# Fitting a nanobody to the ribosomal silencing factor RsfS

The target is RsfS from Pseudomonadota: MKSSSSPEHTPPSVPNPTSLQRWVSNPSLLAQTVIQALEDIKAKDIEQLEVRTLTSLFDTLIIASADSTRQTRALARHVEDQVRALGAPILSTEGQHSGEWILVDLGSVIVHIMQPAVRTYYDLTTLWQRPGNRPEAPPRAA

The starting nanobody is: QVQLQESGGGLVQAGGSLRLSCAASGSISYLHPMGWYRQAPGKQREFVAISFAGITAYAGSVKGRFTISRDNAKNTVYLQMNSLEPEDTAVYYCNVATPSGSYWGQGTQVTVSA

In silico complex, binder last:
């Protein structure tokens, strides 16, 4: 139960040297913030995958869906706002313009917000869980 | 807009090796899947290998013989192809998938002679 494990009113994050270092280097705290932000805007099918044993580039992959580009953009914006409030850096955000697939790079945590059709097409969960079973992707000719 | 430039193809005898390179220009990072596909004459383009944030995956027919690697600082992906067989003869295409689109190179010919 999430409510029993943490203070219910964390003030908006005010960075201090220890807290900022912990947030940037502690993917579970950062990941928890992302999950809550996605839930606030009612994302669908939220998955959190710990991938530290599969890659050295980051620790946690979070994938979520929304049916409209308005909702995907709102999700991304809210994730960014909540992460920024922690004092954690946002390294990049891509795909807001189209809204079909928005990728937010937080360093130790990577967030994909995708419309369901795009999510099914790339099947990122299967790639991380079963390397070697990459679905056939039709070429998108230039 | 992303441009991809493949290199390293050529003619090699069966059992030989080749190393393909693909350099990406534009806004590409380790978070974008980059990979290799190939198309033999009269066949559909098929998946060969992909690199995505340090995770790799391979088609079954090349597993153990081919190794994909990636230099994120140069936005370049490589395909080391060992123990080549005539069935590996194809045009090899580099691909990157991004939220803005999927991009392809022009291809590099690999020909494996018996």
């Amino acid at each position: 139960m999430k409510s029993s494990s943490s203070p219910e009113h964390t003030p908006p994050s005010v960075p201090n040297p220890t807290s900022l270092q912990r947030w940037v280097s502690n993917p579970s705290l950062l990941a928890q913030t992302v999950i809550q932000a996605l839930e606030d805007i009612k994302a669908k099918d939220i998955e959190q995958l710990e991938v530290r044993t599969l890659t050295s580039l980051f620790d946690t992959l979070i994938i979520a869906s929304a049916d409209s580009t308005r909702q995907t953009r709102a999700l991304a914006r809210h994730v960014e706002d909540q992460v920024r409030a922690l004092g954690a850096p946002i390294l990049s955000t891509e795909g807001q313009h189209s809204g079909e697939w928005i990728l937010v790079d937080l360093g130790s945590v990577i967030v994909h917000i995708m419309q369901p059709a795009v999510r099914t097409y790339y099947d990122l969960t299967t790639l991380w869980q079963r390397p070697g079973n990459r679905p056939e992707a039709p070429p998108r000719a230039a | 807009q992303v441009q991809l430039q493949e290199s390293g193809g050529g003619l090699v005898q069966a059992g030989g090796s080749l190393r393909l390179s693909c350099a990406a220009s534009g806004s590409i990072s380790y978070l974008h899947p980059m990979g290799w596909y190939r198309q033999a004459p009269g066949k559909q383009r098929e998946f060969v290998a992909i690199s995505f944030a340090g995770i790799t995956a391979y088609a079954g027919s090349v597993k153990g013989r081919f190794t994909i690697s990636r230099d994120n600082a140069k936005n370049t992906v490589y395909l080391q192809m060992n123990s080549l067989e005539p069935e590996d003869t194809a045009v090899y295409y580099c691909n990157v998938a991004t939220p803005s689109g999927s991009y392809w190179g022009q291809g590099t010919q690999v020909t494996v002679s018996a």

The site on RsfS spans a loop with Leu54, Thr55 and Phe58, strands carrying Glu94, Trp101 and Leu103, and helical residues from Tyr121 to Trp128 that lead into the tail. Numbering is sequential along each chain, with no antibody scheme, and the nanobody's binding loops are CDR1, CDR2 and CDR3.

Every structure and every effect on binding described here comes from computation, not experiment. Each candidate is compared with the parent sequence, the best design up to that point.

## CDR1 and CDR2

What happens if the binder takes proline 33 to valine, isoleucine 50 to valine and alanine 53 to arginine together? The combination is computed to be unfavorable. Neither this candidate nor the starting nanobody can be placed reliably on RsfS, so contacts offer no explanation, and no single mutation can be blamed.

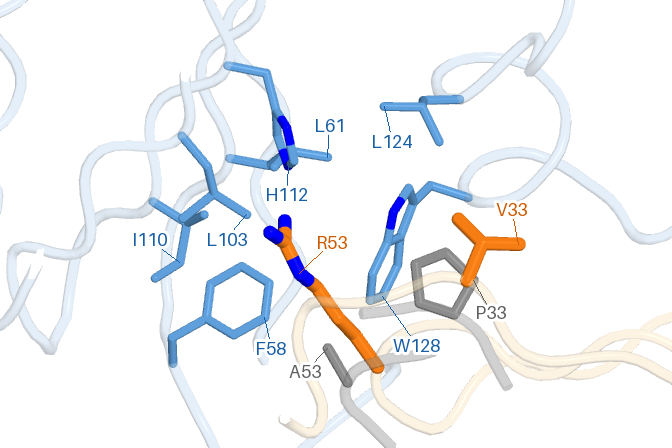
Alanine 53 to arginine and proline 33 to valine, with old side chains gray, new ones orange, and target residues including Phe58, His112 and Trp128 blue. Each close-up shows one of several predicted models, with close polar atoms joined by dashes; the text follows the consensus of the predictions, so the two can differ.

What about isoleucine 55 to valine, in CDR2? This is predicted to be helpful, and the candidate becomes the parent sequence. The nanobody now has a defined position, with its Val55 against target Leu54 and Trp128. A hydrophobic side chain suits those neighbors, but isoleucine is hydrophobic too, and why the shorter one does better is unclear.

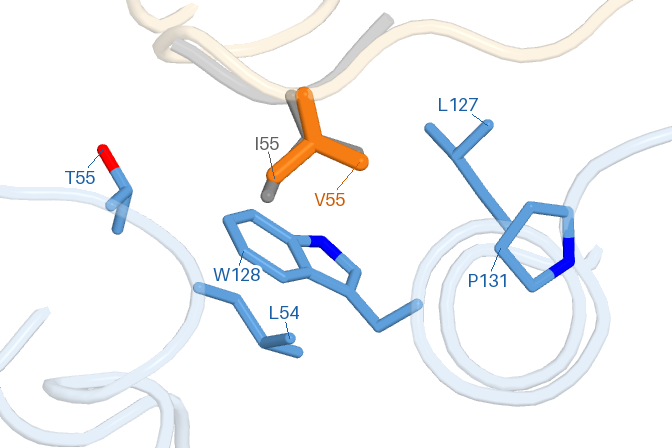
Isoleucine 55 to valine, beside target Leu54, Thr55 and Trp128.

## The strands and the helical patch

How does CDR3 respond to proline 99 to arginine? The mutation is predicted to be very harmful. Binder Pro99 rests on target Glu94, Trp101 and Leu103, whereas the arginine candidate has no dependable placement. Pairing with the glutamate might look attractive, but a long, charged chain probably cannot reproduce the compact ring's fit.

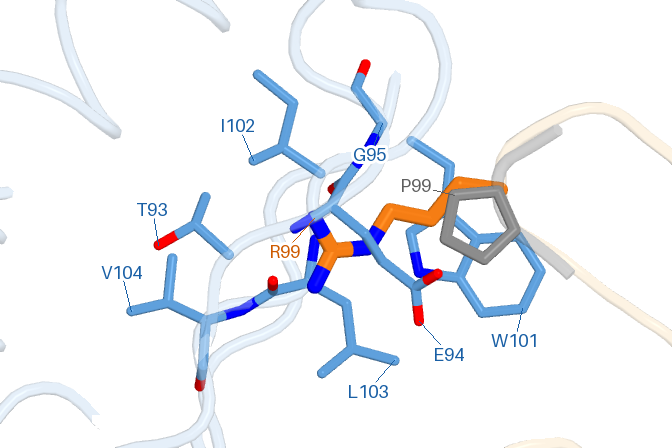
Proline 99 to arginine, laid onto the parent's pose near target Glu94, Trp101 and Leu103.

And phenylalanine 52 to methionine, in CDR2? This is computed to be favorable and is carried forward. Methionine keeps the ring's contacts with target Leu127 and Trp128 and also reaches Leu124, while binder Leu31 gains contact with target Phe58. A flexible nonpolar chain may follow this helical surface more closely than a rigid ring.

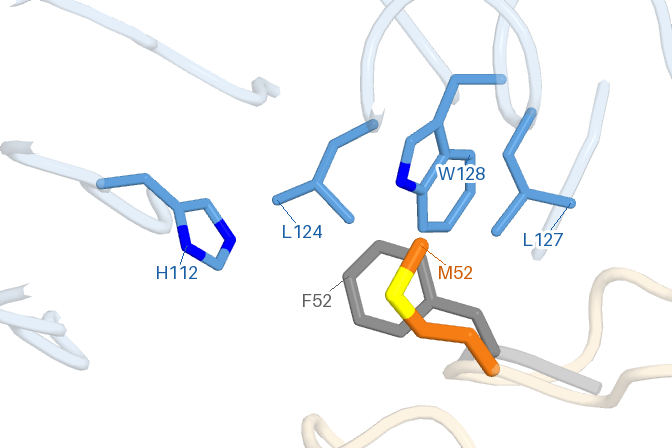
Phenylalanine 52 to methionine, among target Leu124, Leu127 and Trp128.

What does glycine 101 to isoleucine do in CDR3? It is predicted to be harmful. Binder Gly101 only grazes target Ala142, and isoleucine finds no lasting partner, although binder Val55 picks up target Leu127. The added bulk may restrict the loop while burying little in return.

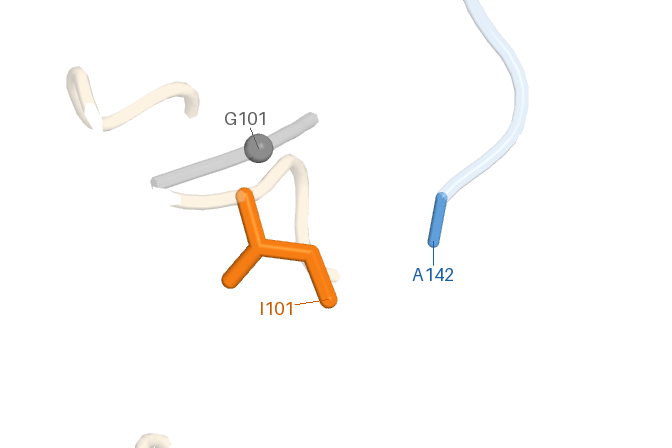
Glycine 101 to isoleucine, near target Ala142.

Suppose CDR3 takes asparagine 95 to serine, proline 99 to lysine and glycine 101 to tyrosine at once? The result is computed to be strongly unfavorable. In the parent sequence, Asn95 and Gly101 brush target Pro139 and Ala142 respectively, and Pro99 sits on the target strands. The candidate no longer docks convincingly. Losing the proline is a plausible cause, given the arginine result, but these mutations cannot be separated.

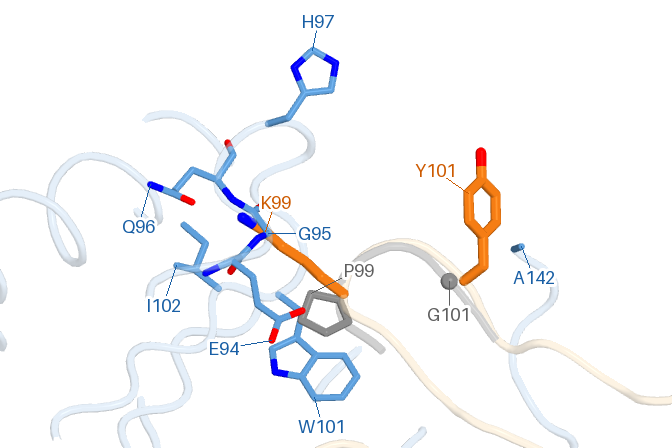
Proline 99 to lysine and glycine 101 to tyrosine, laid onto the parent's pose near target Glu94, Trp101 and Ala142.

What follows from leucine 31 to alanine, in CDR1? This is predicted to be very harmful. Binder Leu31 nestles among target Phe58, Leu103, Asp105 and Ile110, and with alanine the nanobody's position becomes uncertain. A methyl group presumably leaves too much of this largely hydrophobic patch uncovered.

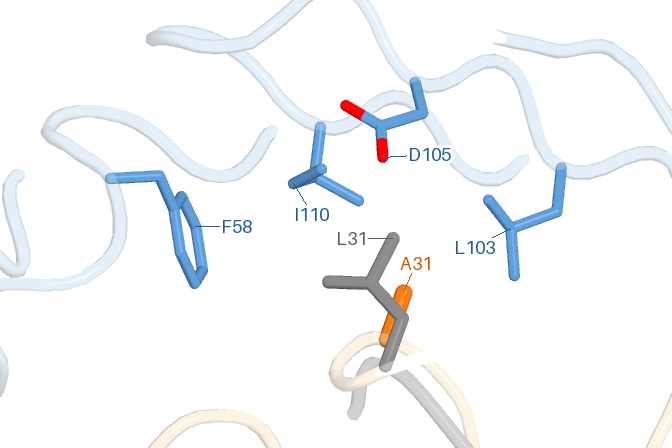
Leucine 31 to alanine, among target Phe58, Leu103, Asp105 and Ile110.

How does proline 99 to valine fare? It is computed to be unfavorable, though less so than arginine. Binder Val99 holds on to target Glu94 and Trp101 but trades Leu103 for Gly95. A small nonpolar residue seems enough to preserve the docking, while proline may add a better fit and a stiffer loop.

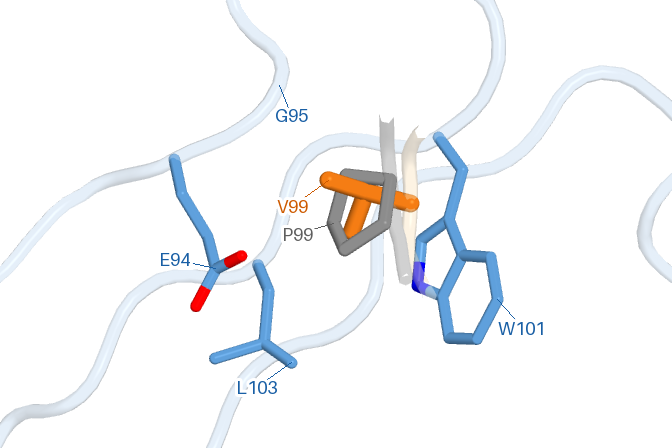
Proline 99 to valine, against target Glu94, Gly95, Trp101 and Leu103.

What of leucine 31 to phenylalanine? This is computed to be strongly unfavorable. Leucine's fit against target Phe58, Leu103, Asp105 and Ile110 gives way to a complex with no reliable arrangement. Taken with alanine, this suggests that the patch selects for size and shape as well as hydrophobicity.

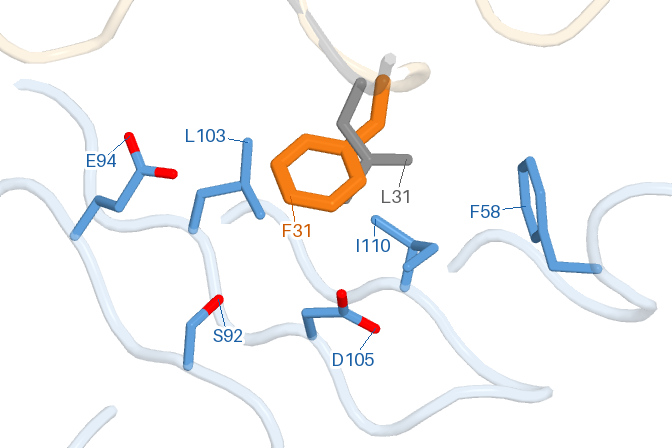
Leucine 31 to phenylalanine, with target Phe58, Glu94, Leu103 and Ile110.

Where does isoleucine 50 to phenylalanine, in CDR2, leave the design? The mutation is predicted to be harmful. Binder Ile50 lies against target Arg134, whereas the ring meets target Leu127. That hydrophobic pairing looks reasonable, but it apparently does not repay the lost tail contact or the extra bulk.

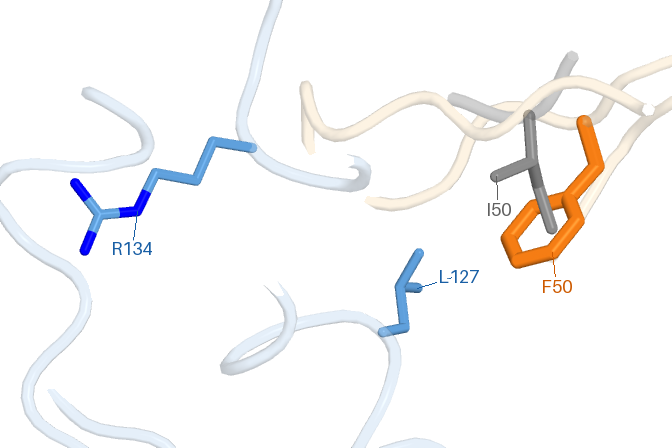
Isoleucine 50 to phenylalanine, near target Leu127 and Arg134.

## The Thr55 loop and the rim of the site

What is the effect of alanine 53 to glycine, in CDR2? It is predicted to be helpful and joins the parent sequence. The backbone hydrogen bond to target Thr55 remains, while alanine's contact with target Trp128 disappears. Contacts alone do not explain the gain; glycine may let the turn make that bond with less strain.

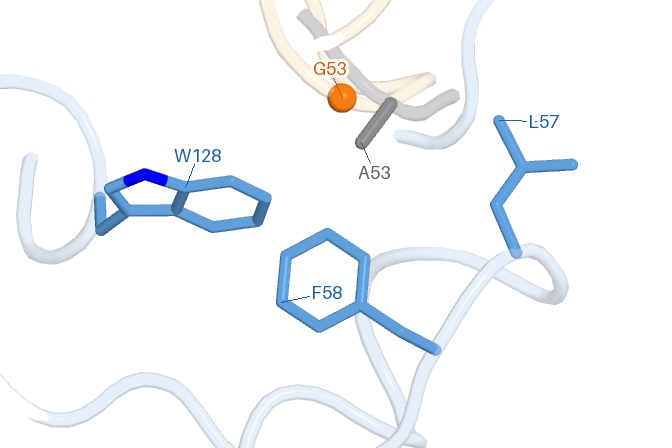
Alanine 53 to glycine, near target Leu57, Phe58 and Trp128.

How about serine 102 to glutamate, in CDR3? This is computed to be favorable and is kept. Serine only skims target Tyr122, whereas glutamate lies against target Tyr121 and hydrogen bonds to it. The longer chain probably brings a good acceptor within reach of the tyrosine.

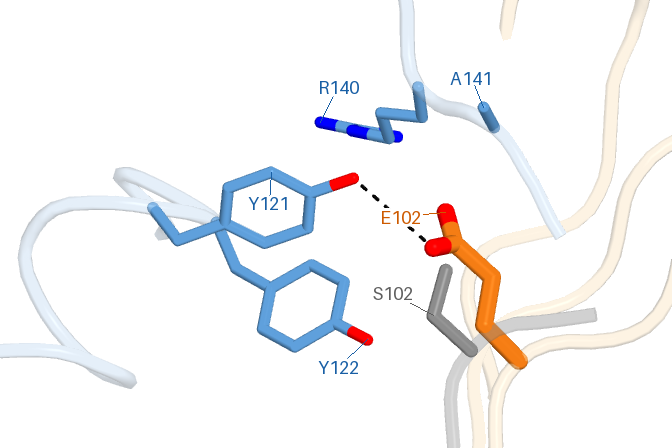
Serine 102 to glutamate, beside target Tyr121, Tyr122 and Arg140.

What comes of glycine 54 to asparagine, in CDR2? It is predicted to be very harmful. Binder Gly54 lightly touches target Leu54, Thr55 and Leu57. Asparagine presses against Thr55 and hydrogen bonds to it, but binder Gly53 loses its backbone bond to that residue. Binder Ile50 also loses a contact it has by now formed with target Leu127. The new side-chain bond seems to displace a more valuable backbone arrangement.

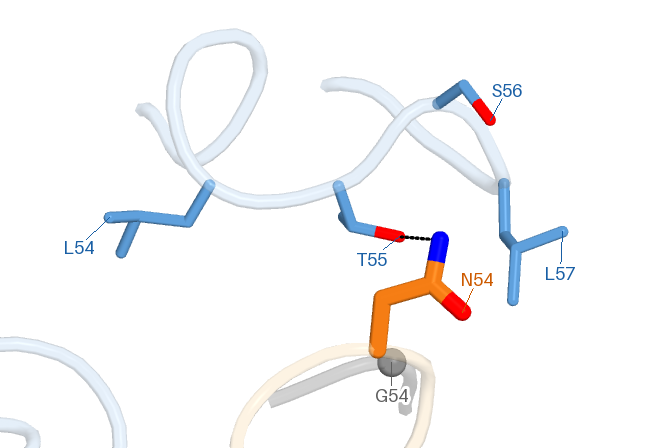
Glycine 54 to asparagine, facing target Leu54, Thr55, Ser56 and Leu57.

And glycine 54 to valine? This is computed to be strongly unfavorable. Valine replaces glycine's light touch with packing against target Thr55, and the backbone bond from binder Gly53 again vanishes. Binder Leu31 also parts from target Phe58, and binder Val55 from target Leu54. With polar and nonpolar replacements both faring badly, space or backbone geometry is the likely constraint.

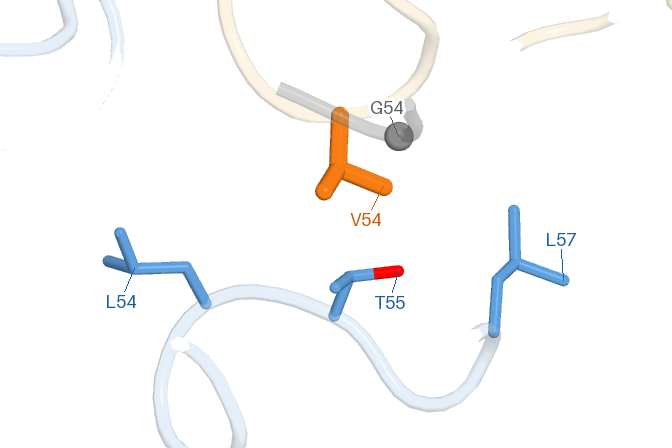
Glycine 54 to valine, facing target Leu54, Thr55 and Leu57.

What if valine 55 to tyrosine and alanine 57 to asparagine in CDR2 accompany glutamate 102 to aspartate in CDR3? The set is predicted to be helpful, and all three enter the parent sequence. Binder Tyr55 keeps valine's contacts with target Leu54 and Trp128 and adds Pro131, a natural partner for an aromatic ring. Where alanine merely grazes target Leu127, Pro131 and Arg134, binder Asn57 hydrogen bonds to the target backbone at Leu127 and Arg130. Binder Asp102 retains the bond and packing with target Tyr121 and also meets Tyr122.

Elsewhere, binder His32 gains contact with target Glu94, while binder Tyr30 loses target Phe58 and binder Met52 loses target Leu124. No one mutation can claim the net gain.

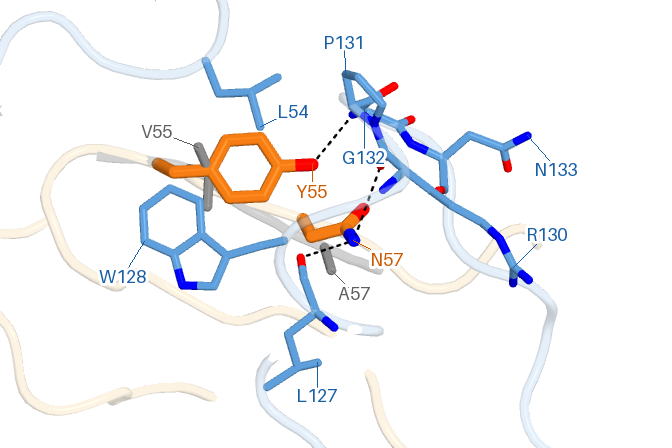
Valine 55 to tyrosine and alanine 57 to asparagine, near target Leu54, Leu127, Trp128, Arg130 and Pro131.

How does this parent sequence take glycine 54 to leucine? The mutation is computed to be strongly unfavorable. Leucine leans on target Thr55, which glycine only brushes, and the nanobody shifts. Binder Tyr30 regains target Phe58, but binder His32 loses its packing with target Glu94. The hydrogen bonds from binder Gly53 to target Thr55 and from binder Asn57 to target Leu127 also break, again suggesting a turn with no room for a side chain.

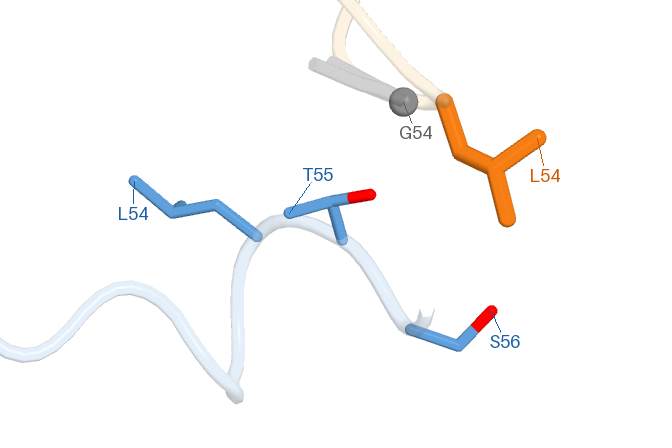
Glycine 54 to leucine, with the old binder laid onto the new pose beside target Leu54, Thr55 and Ser56.

What happens next door, with glycine 53 to glutamate? This is predicted to be very harmful. Glutamate reaches target Phe58 and His112, hydrogen bonding to the histidine, but the nanobody moves and the backbone bond to target Thr55 is gone. Binder Leu31 loses target Phe58, and binder Met52 and Asn57 lose their hold on target Leu127. Accommodating one side chain apparently costs contacts across the interface.

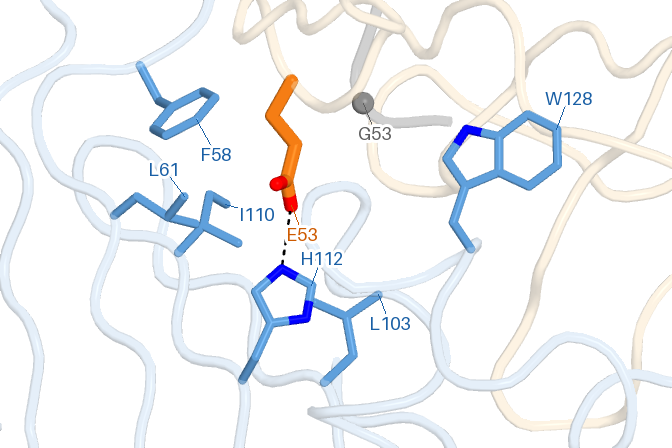
Glycine 53 to glutamate, among target Phe58, His112 and Trp128.

## The whole interface

The best design, predicted to bind far better than the start and with a confidently modelled interface, is: QVQLQESGGGLVQAGGSLRLSCAASGSISYLHPMGWYRQAPGKQREFVAISMGGYTNYAGSVKGRFTISRDNAKNTVYLQMNSLEPEDTAVYYCNVATPSGDYWGQGTQVTVSA

It differs from the starting nanobody at Met52, Gly53, Tyr55, Asn57 and Asp102.

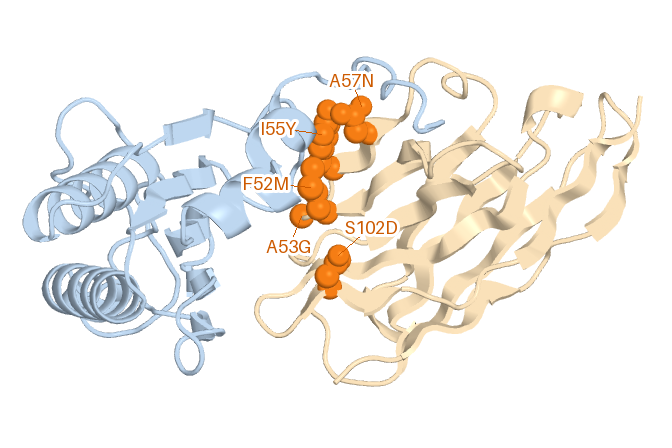
The whole final complex, with RsfS pale blue, the nanobody pale orange and side chains that differ from the start as orange spheres.

Against the RsfS strands, the predictions favor closely fitted nonpolar residues: binder Leu31 in the patch around target Phe58 and Leu103, and binder Pro99 on target Trp101. Around target Trp128, they favor a flexible methionine at binder position 52 and valine or tyrosine at 55. At the rim, they favor an acidic residue at binder position 102, facing target Tyr121, and asparagine at 57 bonding to the target backbone, although binder Tyr55, Asn57 and Asp102 are supported only as a group.

Beside target Thr55, the predictions favor glycine at binder positions 53 and 54, with the backbone hydrogen bond intact. On the binder, they argue against a side chain at 54, glutamate at 53, shrinking or enlarging Leu31, replacing Pro99 (especially with a long basic residue), and added bulk at 50 or 101. A new contact is a poor trade when it dislodges the CDR2 backbone from this target loop.